Scientist: The target is a BspA family leucine-rich repeat surface protein from Cylindrotheca closterium.

Target sequence: MEDLLSYSPTFNEDISNWDVSSVTTMRSMFWGAELFNQDLSSWDVSSVTSMRSMFNSASAFDQDLTSWDVSSVTTTRSMFAEASSFNGDLSSWDVSSVTEMTWMFWLAESFNGDLSSWDVSSVTDMSAIFHEAASFNQNLCAWGLRIPNNADVSIPFVETNCLSTSQPNLTGTPPGPFCHVC

Starting minibinder: DEYERRRRKYEKVKRKMEKLAKKVEAAGGPTDEDRKEFFRLLREAFRLVPLTDEDDKLLDKVQELIKQ

Predicted structure:
Amino acid sequence: MEDLLSYSPTFNEDISNWDVSSVTTMRSMFWGAELFNQDLSSWDVSSVTSMRSMFNSASAFDQDLTSWDVSSVTTTRSMFAEASSFNGDLSSWDVSSVTEMTWMFWLAESFNGDLSSWDVSSVTDMSAIFHEAASFNQNLCAWGLRIPNNADVSIPFVETNCLSTSQPNLTGTPPGPFCHVC
Amino acid sequence: DEYERRRRKYEKVKRKMEKLAKKVEAAGGPTDEDRKEFFRLLREAFRLVPLTDEDDKLLDKVQELIKQ
Repeated sequence: MEDLLSYSPTFNEDISNWDVSSVTTMRSMFWGAELFNQDLSSWDVSSVTSMRSMFNSASAFDQDLTSWDVSSVTTTRSMFAEASSFNGDLSSWDVSSVTEMTWMFWLAESFNGDLSSWDVSSVTDMSAIFHEAASFNQNLCAWGLRIPNNADVSIPFVETNCLSTSQPNLTGTPPGPFCHVC
Repeated sequence: DEYERRRRKYEKVKRKMEKLAKKVEAAGGPTDEDRKEFFRLLREAFRLVPLTDEDDKLLDKVQELIKQ
């Protein structure tokens, strides 16, 4: 499925009946699909290991993904970058296998999902994860107890709606800030 | 054909990224304008092509320089 609907700016067909159960990568599948906004909740994504750039610049996309089993995913790098309408609830996602979240919500201007429950203990890079996510304001202080001390957490909250946009200090007592003062 | 046109435009963006990296290294660190320029170039790149693993290596390197 890599790049399958990549740069299909007028594509908006109902593909809910596609069988994706054996797909291992959805890298850039909807990259630049500017009108795409179809219900994908029926998709079995449990075999997917890469969702890198999957909805990058999919500016109309805003669908419910709570049913997705993402437990095999190892990268969400730029997955929702410039997905300016997306505001789905991702709190139920098991992200414990994810190692890279670089730019995941960069310029995701409508996103304000509560991700405080995410197990980010395998993440080695989440640099700029919410950079310019202008609506984002969630208390992520629980992440400070989980993120590896050597992970790259640079500039995650710049130009967000966070109560504190300051750079997290992973070795602080308590670690933080994480969008809020901890 | 259209993909190839966008890829050629991306090569121009790539050269600007390399130039930004050299500027930041020669100056001994980034300015706020260098950080803004990186994200401006990144936005342009993300709208031209789906990036490859080699593109990621360049972009990660430049981000590392500008985030100081």

All structures and outcomes here are computed predictions rather than measurements. What does Q63W do in the binder's third helix?

Colleague: Predicted affinity rises, and this variant becomes the incumbent. Gln63 touches the target's Trp103 and hydrogen-bonds to it and to Ser127. Trp63 keeps the Ser127 bond and lies against target residues Trp103, Ser127, Ala128 and Ile155. Its broad ring probably helps by covering more of this largely nonpolar patch. Binder Phe38 also gains contact with Trp103, while binder Leu59 draws away.

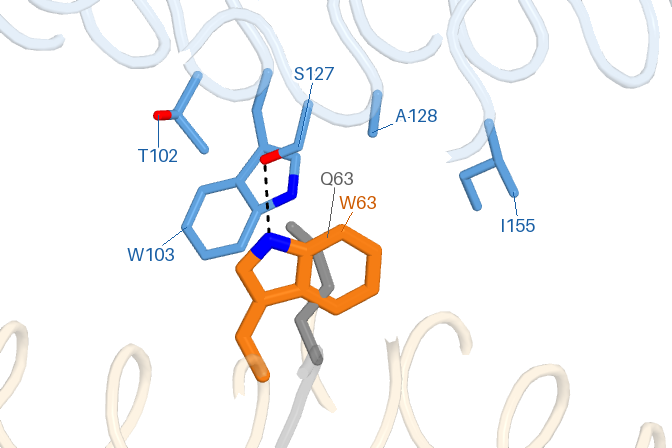
Q63W, with the old side chain in gray, the new one in orange, and target residues including Trp103, Ser127, Ala128 and Ile155 in blue. The close-ups each come from a single predicted structure, whose polar contacts are dashed; only those that persist from model to model count as bonds in the text.

Scientist: What about W63N at the same position?

Colleague: Predicted binding is greatly reduced, so Trp63 stays. Asn63 still touches target Trp103 and bonds to Ser127, but no longer reaches Ala128 or Ile155. The hydrogen bond apparently cannot make up for the lost surface.

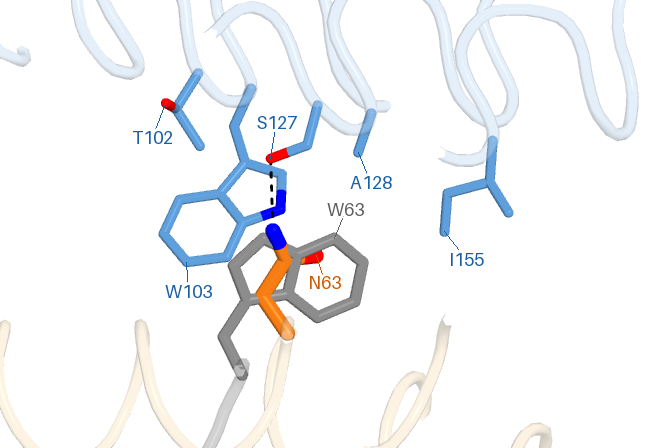
W63N beside target Trp103, Ser127, Ala128 and Ile155.

Scientist: How do F39A and L48M fare together in the second helix?

Colleague: The calculation strongly disfavors them. Phe39 nestles among target Trp106, Ala128, His131 and Ile155, whereas alanine only grazes Trp106 and Glu132. Binder Arg43 also loses its salt bridge to target Glu82. Residue 48 hardly meets the target either way, so the missing ring is the likelier cause, though the pair does not isolate it.

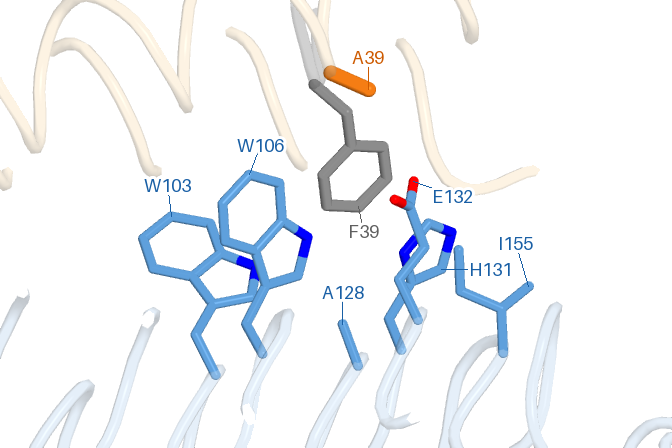
F39A with target Trp106, Ala128, His131 and Ile155.

Scientist: And W63Y?

Colleague: That variant is predicted to bind more weakly. Tyrosine rests against target Trp103 and Ser127, but gives up Ala128, Ile155 and the Ser127 hydrogen bond. In this setting, the smaller ring seems an incomplete replacement.

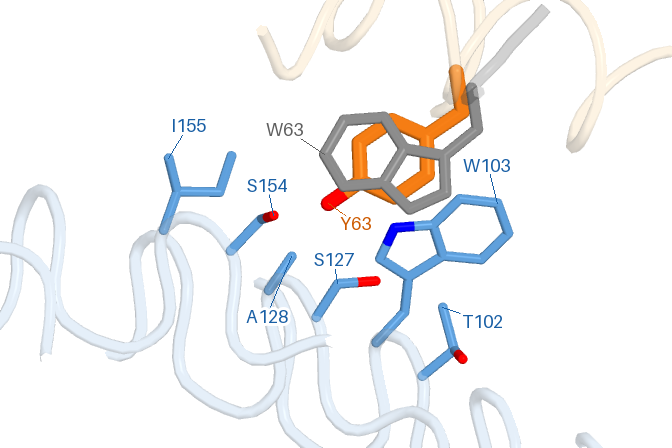
W63Y near target Trp103, Ser127, Ala128 and Ile155.

Scientist: What happens with D53M, early in the third helix?

Colleague: Predicted binding is essentially unchanged, and the incumbent stays. Asp53 forms salt bridges with target Arg27 and Arg52, while methionine simply leans on Arg27. Those bridges may add little, or the new packing may offset their loss.

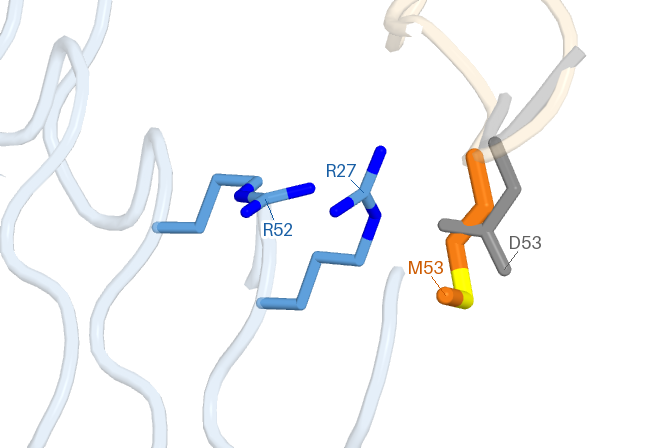
D53M with target Arg27 and Arg52.

Scientist: Take R6H in the first helix, with V49M in the loop after the second.

Colleague: The pair is predicted to be tolerated, but offers no clear gain and is not kept. His6 touches target Tyr7 as Arg6 does. Met49 also reaches Tyr7, replacing valine's faint contact with target Trp31.

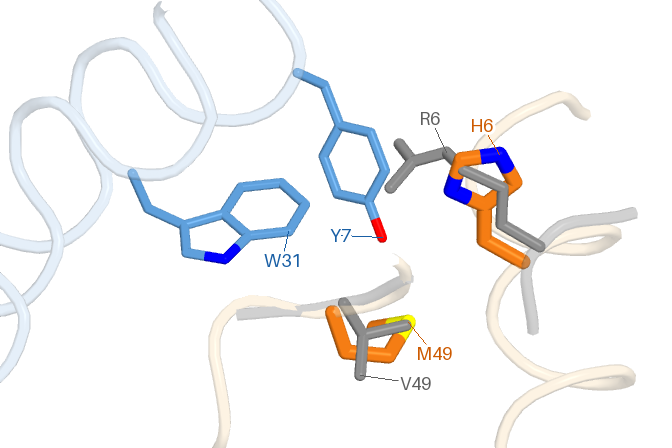
R6H and V49M beside target Tyr7 and Trp31.

Scientist: What of K57E with W63Q, both in the third helix?

Colleague: Predicted affinity falls sharply. Gln63 hydrogen-bonds to target Trp103 and Ser127 but abandons Ala128 and Ile155, and the bridge from binder Arg43 to target Glu82 disappears. Residue 57 has no lasting target contact in either form. Undoing Q63W plausibly explains much of the drop, although the charge reversal may contribute.

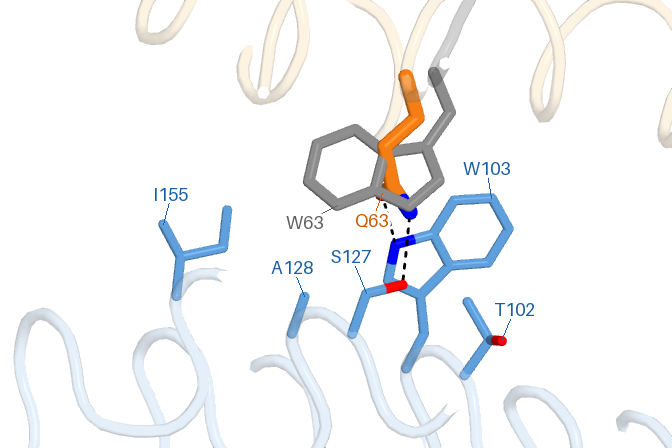
W63Q with target Trp103, Ser127, Ala128 and Ile155.

Scientist: How about P50E in the loop and L59I in the third helix?

Colleague: This variant is predicted to bind more tightly, so both substitutions join Trp63 in the incumbent. Pro50 rests on target Trp31. Glu50 keeps that contact, adds target Ser28 and hydrogen-bonds to Ser6, despite approaching the like charge of Asp3. Ile59 settles against target Trp103, which Leu59 only brushes. Either substitution, or both, could supply the gain.

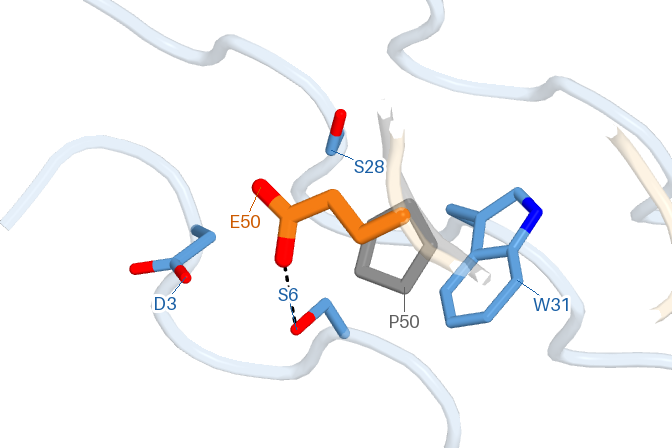
P50E among target Asp3, Ser6, Ser28 and Trp31.

Scientist: What follows from F39L with the loop substitution L51M?

Colleague: Predicted binding is reduced. Leu39 retains target Trp106 and His131 but misses Ala128 and Ile155. Residue 51 bonds to target Arg27 through its backbone with either side chain, which suggests that the cost lies in leucine filling less of the Phe39 site.

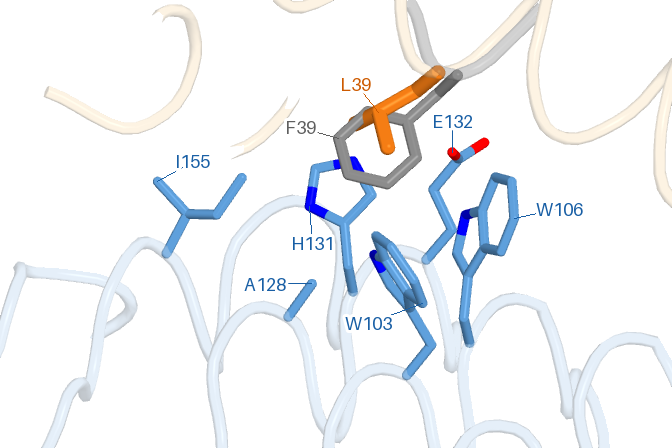
F39L near target Trp106, Ala128, His131 and Ile155.

Scientist: And F39Q alone?

Colleague: It is predicted to be very damaging. Glutamine touches and hydrogen-bonds to target His131, but loses Trp106, Ala128 and Ile155. This isolates position 39, where a polar bond appears a poor trade for the ring's nonpolar packing.

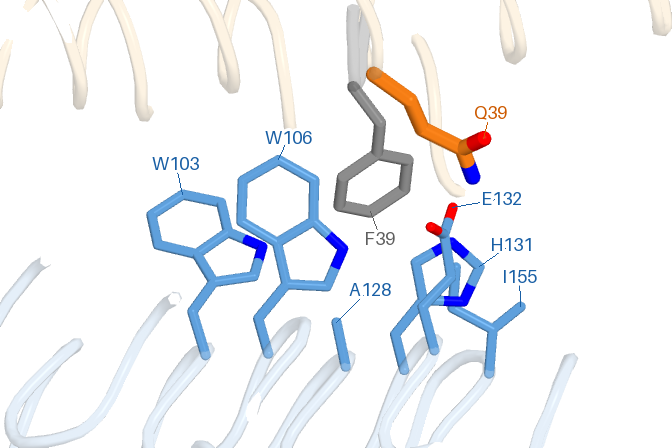
F39Q beside target Trp106, Ala128, His131 and Ile155.

Scientist: What do the neighboring substitutions F38L and F39W do?

Colleague: Predicted affinity falls steeply. Leu38 loses phenylalanine's contact with target Trp103, while Trp39 keeps Trp106, His131 and Ile155 but not Ala128. Binder Leu42 also comes away from both target tryptophans. The pair may disturb the helix's fit, outweighing a new salt bridge from binder Arg43 to target Glu132.

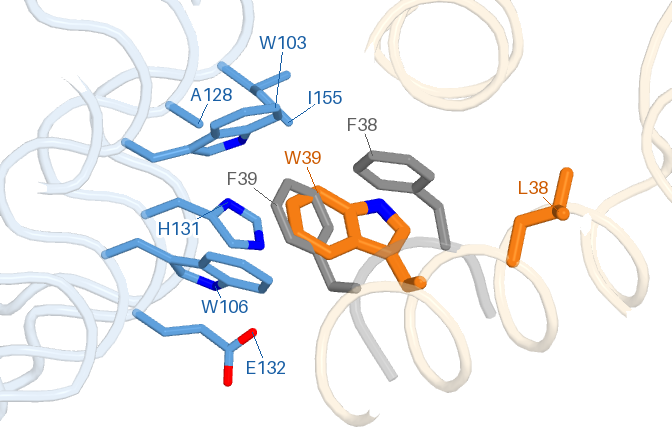
F38L and F39W with target Trp103, Trp106, His131 and Ile155.

Scientist: What about D60P in the third helix?

Colleague: It is heavily disfavored by the calculation. The salt bridge from Asp60 to target Arg77 goes, as does the one from binder Asp56, and binder Ile59 leaves target Trp103. Proline lacks both the charge and a backbone amide hydrogen, so it may also distort the helix.

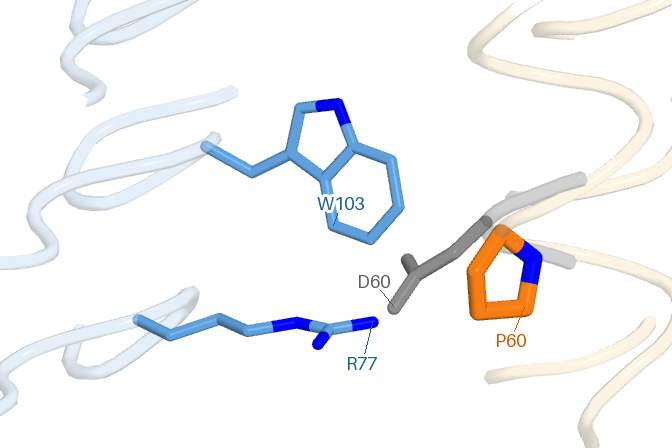
D60P near target Arg77 and Trp103.

Scientist: How does F39Y combine with L48F?

Colleague: The variant is predicted to bind far more weakly. Tyr39 keeps target His131 and Ile155 but loses Trp106 and Ala128, while residue 48 still only skims target Trp31. The added hydroxyl may fit poorly, though an effect of Phe48 cannot be excluded.

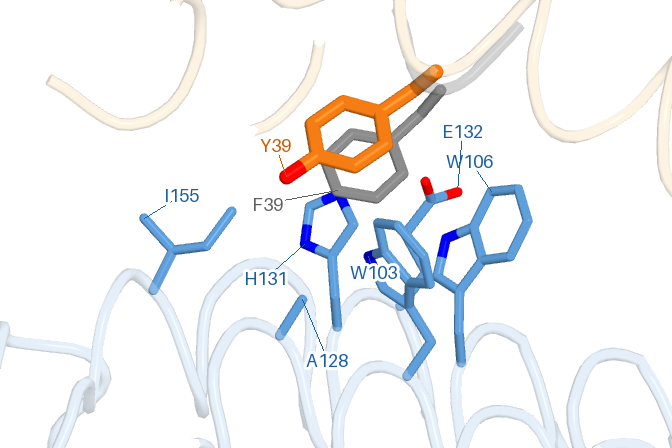
F39Y with target Trp106, Ala128, His131 and Ile155.

Scientist: And L51F with D60E?

Colleague: Predicted affinity falls. Phe51 preserves the backbone bond to target Arg27. Glu60 still pairs with target Arg77, but comes near the negative Asp125, and binder Asp56 loses its Arg77 bridge. The longer acid may misplace the charge, but neither substitution is isolated.

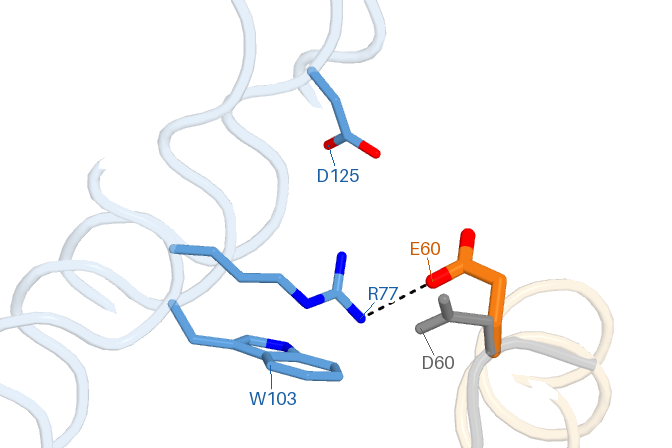
D60E beside target Arg77, Trp103 and Asp125.

Scientist: What does R47A do in the second helix?

Colleague: Predicted binding stays about the same, and the incumbent keeps Arg47. Alanine drops the salt bridge to target Glu82, which therefore seems dispensable, perhaps because binder Arg43 also pairs with that glutamate.

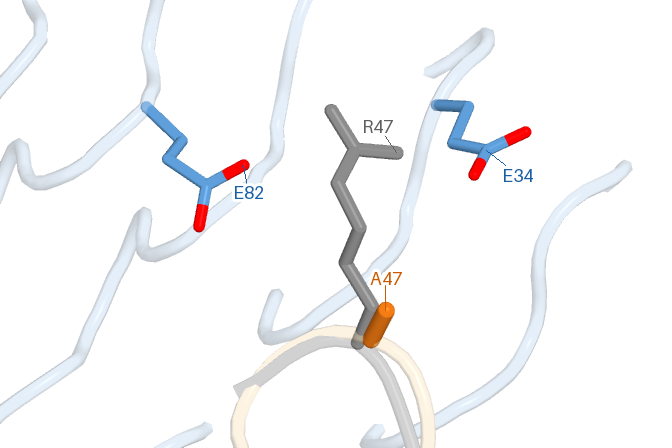
R47A with target Glu34 and Glu82.

Scientist: In that same helix, what about F38Y with L42G?

Colleague: Together they are predicted to be severely damaging. Tyr38 maintains contact with target Trp103, but where Leu42 touches both Trp103 and Trp106, glycine scarcely reaches Trp106. Binder Trp63 also loses target Trp103 and Ala128. Glycine is the likelier culprit, since it can leave a cavity and loosen a helix.

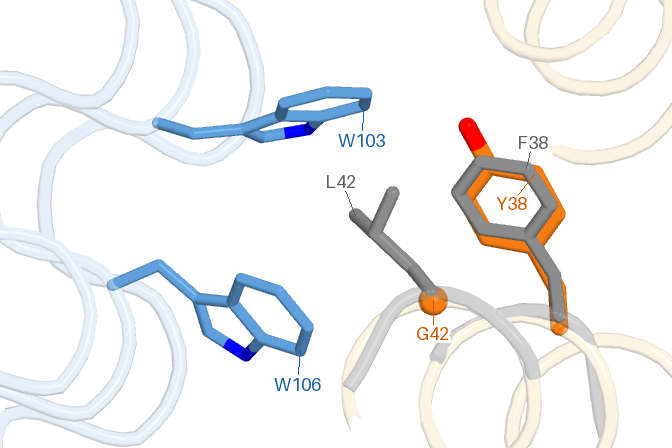
F38Y and L42G near target Trp103 and Trp106.

Scientist: How do D56E and W63Y fare in the third helix?

Colleague: Predicted binding is roughly unchanged, so the incumbent stands. Glu56 bridges to target Arg27 and Arg52, where Asp56 pairs with Arg52 and Arg77. Tyr63 again lacks target Ala128 and Ile155, but now hydrogen-bonds to Trp103 and Ser127. These bonds may offset the cost seen with W63Y alone, though the binder now also differs at positions 50 and 59, so Glu56 cannot simply take the credit.

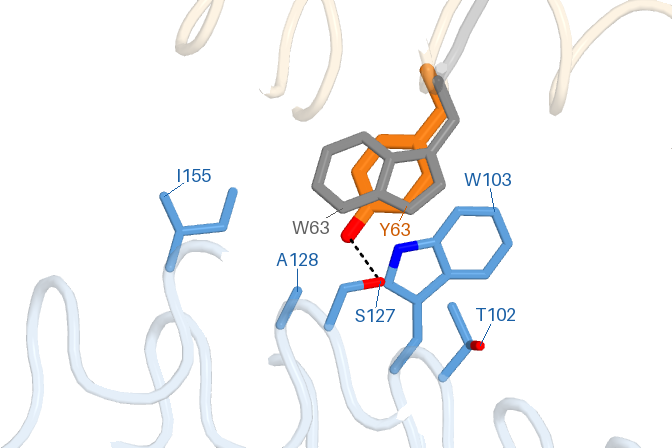
W63Y beside target Trp103, Ser127, Ala128 and Ile155.

Scientist: And L42I?

Colleague: The calculation disfavors it. Isoleucine keeps target Trp106 but loses Trp103, and binder Trp63 slips off target Ala128. Leucine and isoleucine are the same size, so the position of the branch appears to matter.

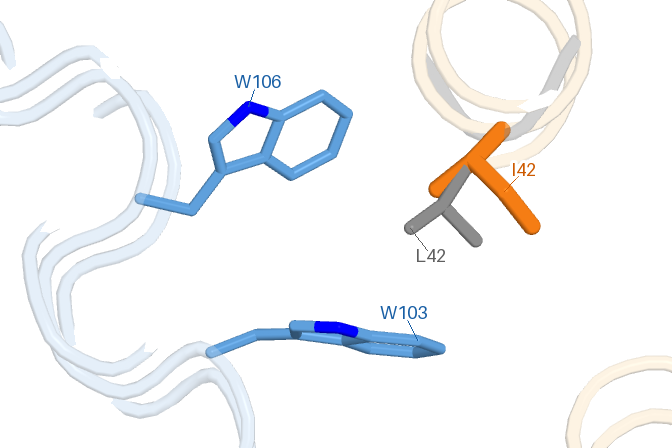
L42I with target Trp103 and Trp106.

Scientist: Which design is best overall?

Colleague: The incumbent carrying P50E, L59I and Q63W, which is predicted to bind much more tightly than the starting design.

Its sequence: DEYERRRRKYEKVKRKMEKLAKKVEAAGGPTDEDRKEFFRLLREAFRLVELTDEDDKLIDKVWELIKQ

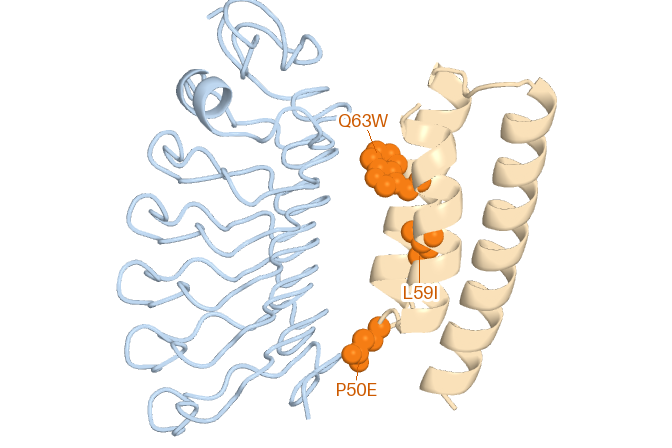
The final complex, with the target in pale blue, the binder in pale orange, and the P50E, L59I and Q63W side chains as orange spheres.

Scientist: So what does this target want from a binder?

Colleague: The predictions favor closely fitted nonpolar side chains over target Trp103, Trp106, Ala128 and Ile155. On the binder, that means phenylalanine at 39, leucine at 42 and tryptophan at 63, with tyrosine at 63 tolerated in only one combination. Binder Phe46 also lies in this interface, though no variant tests it. Glu50 and Ile59 are favored as a pair, and aspartate at 60 appears to suit target Arg77, while the salt bridges from binder positions 47 and 53 can each be given up at little predicted cost.

The predictions argue against small or amide side chains at 39 and 63, altered branching at 42 and proline at 60. Larger rings at 39, glycine at 42 and a longer acid at 60 also look best avoided, although that evidence comes from paired substitutions.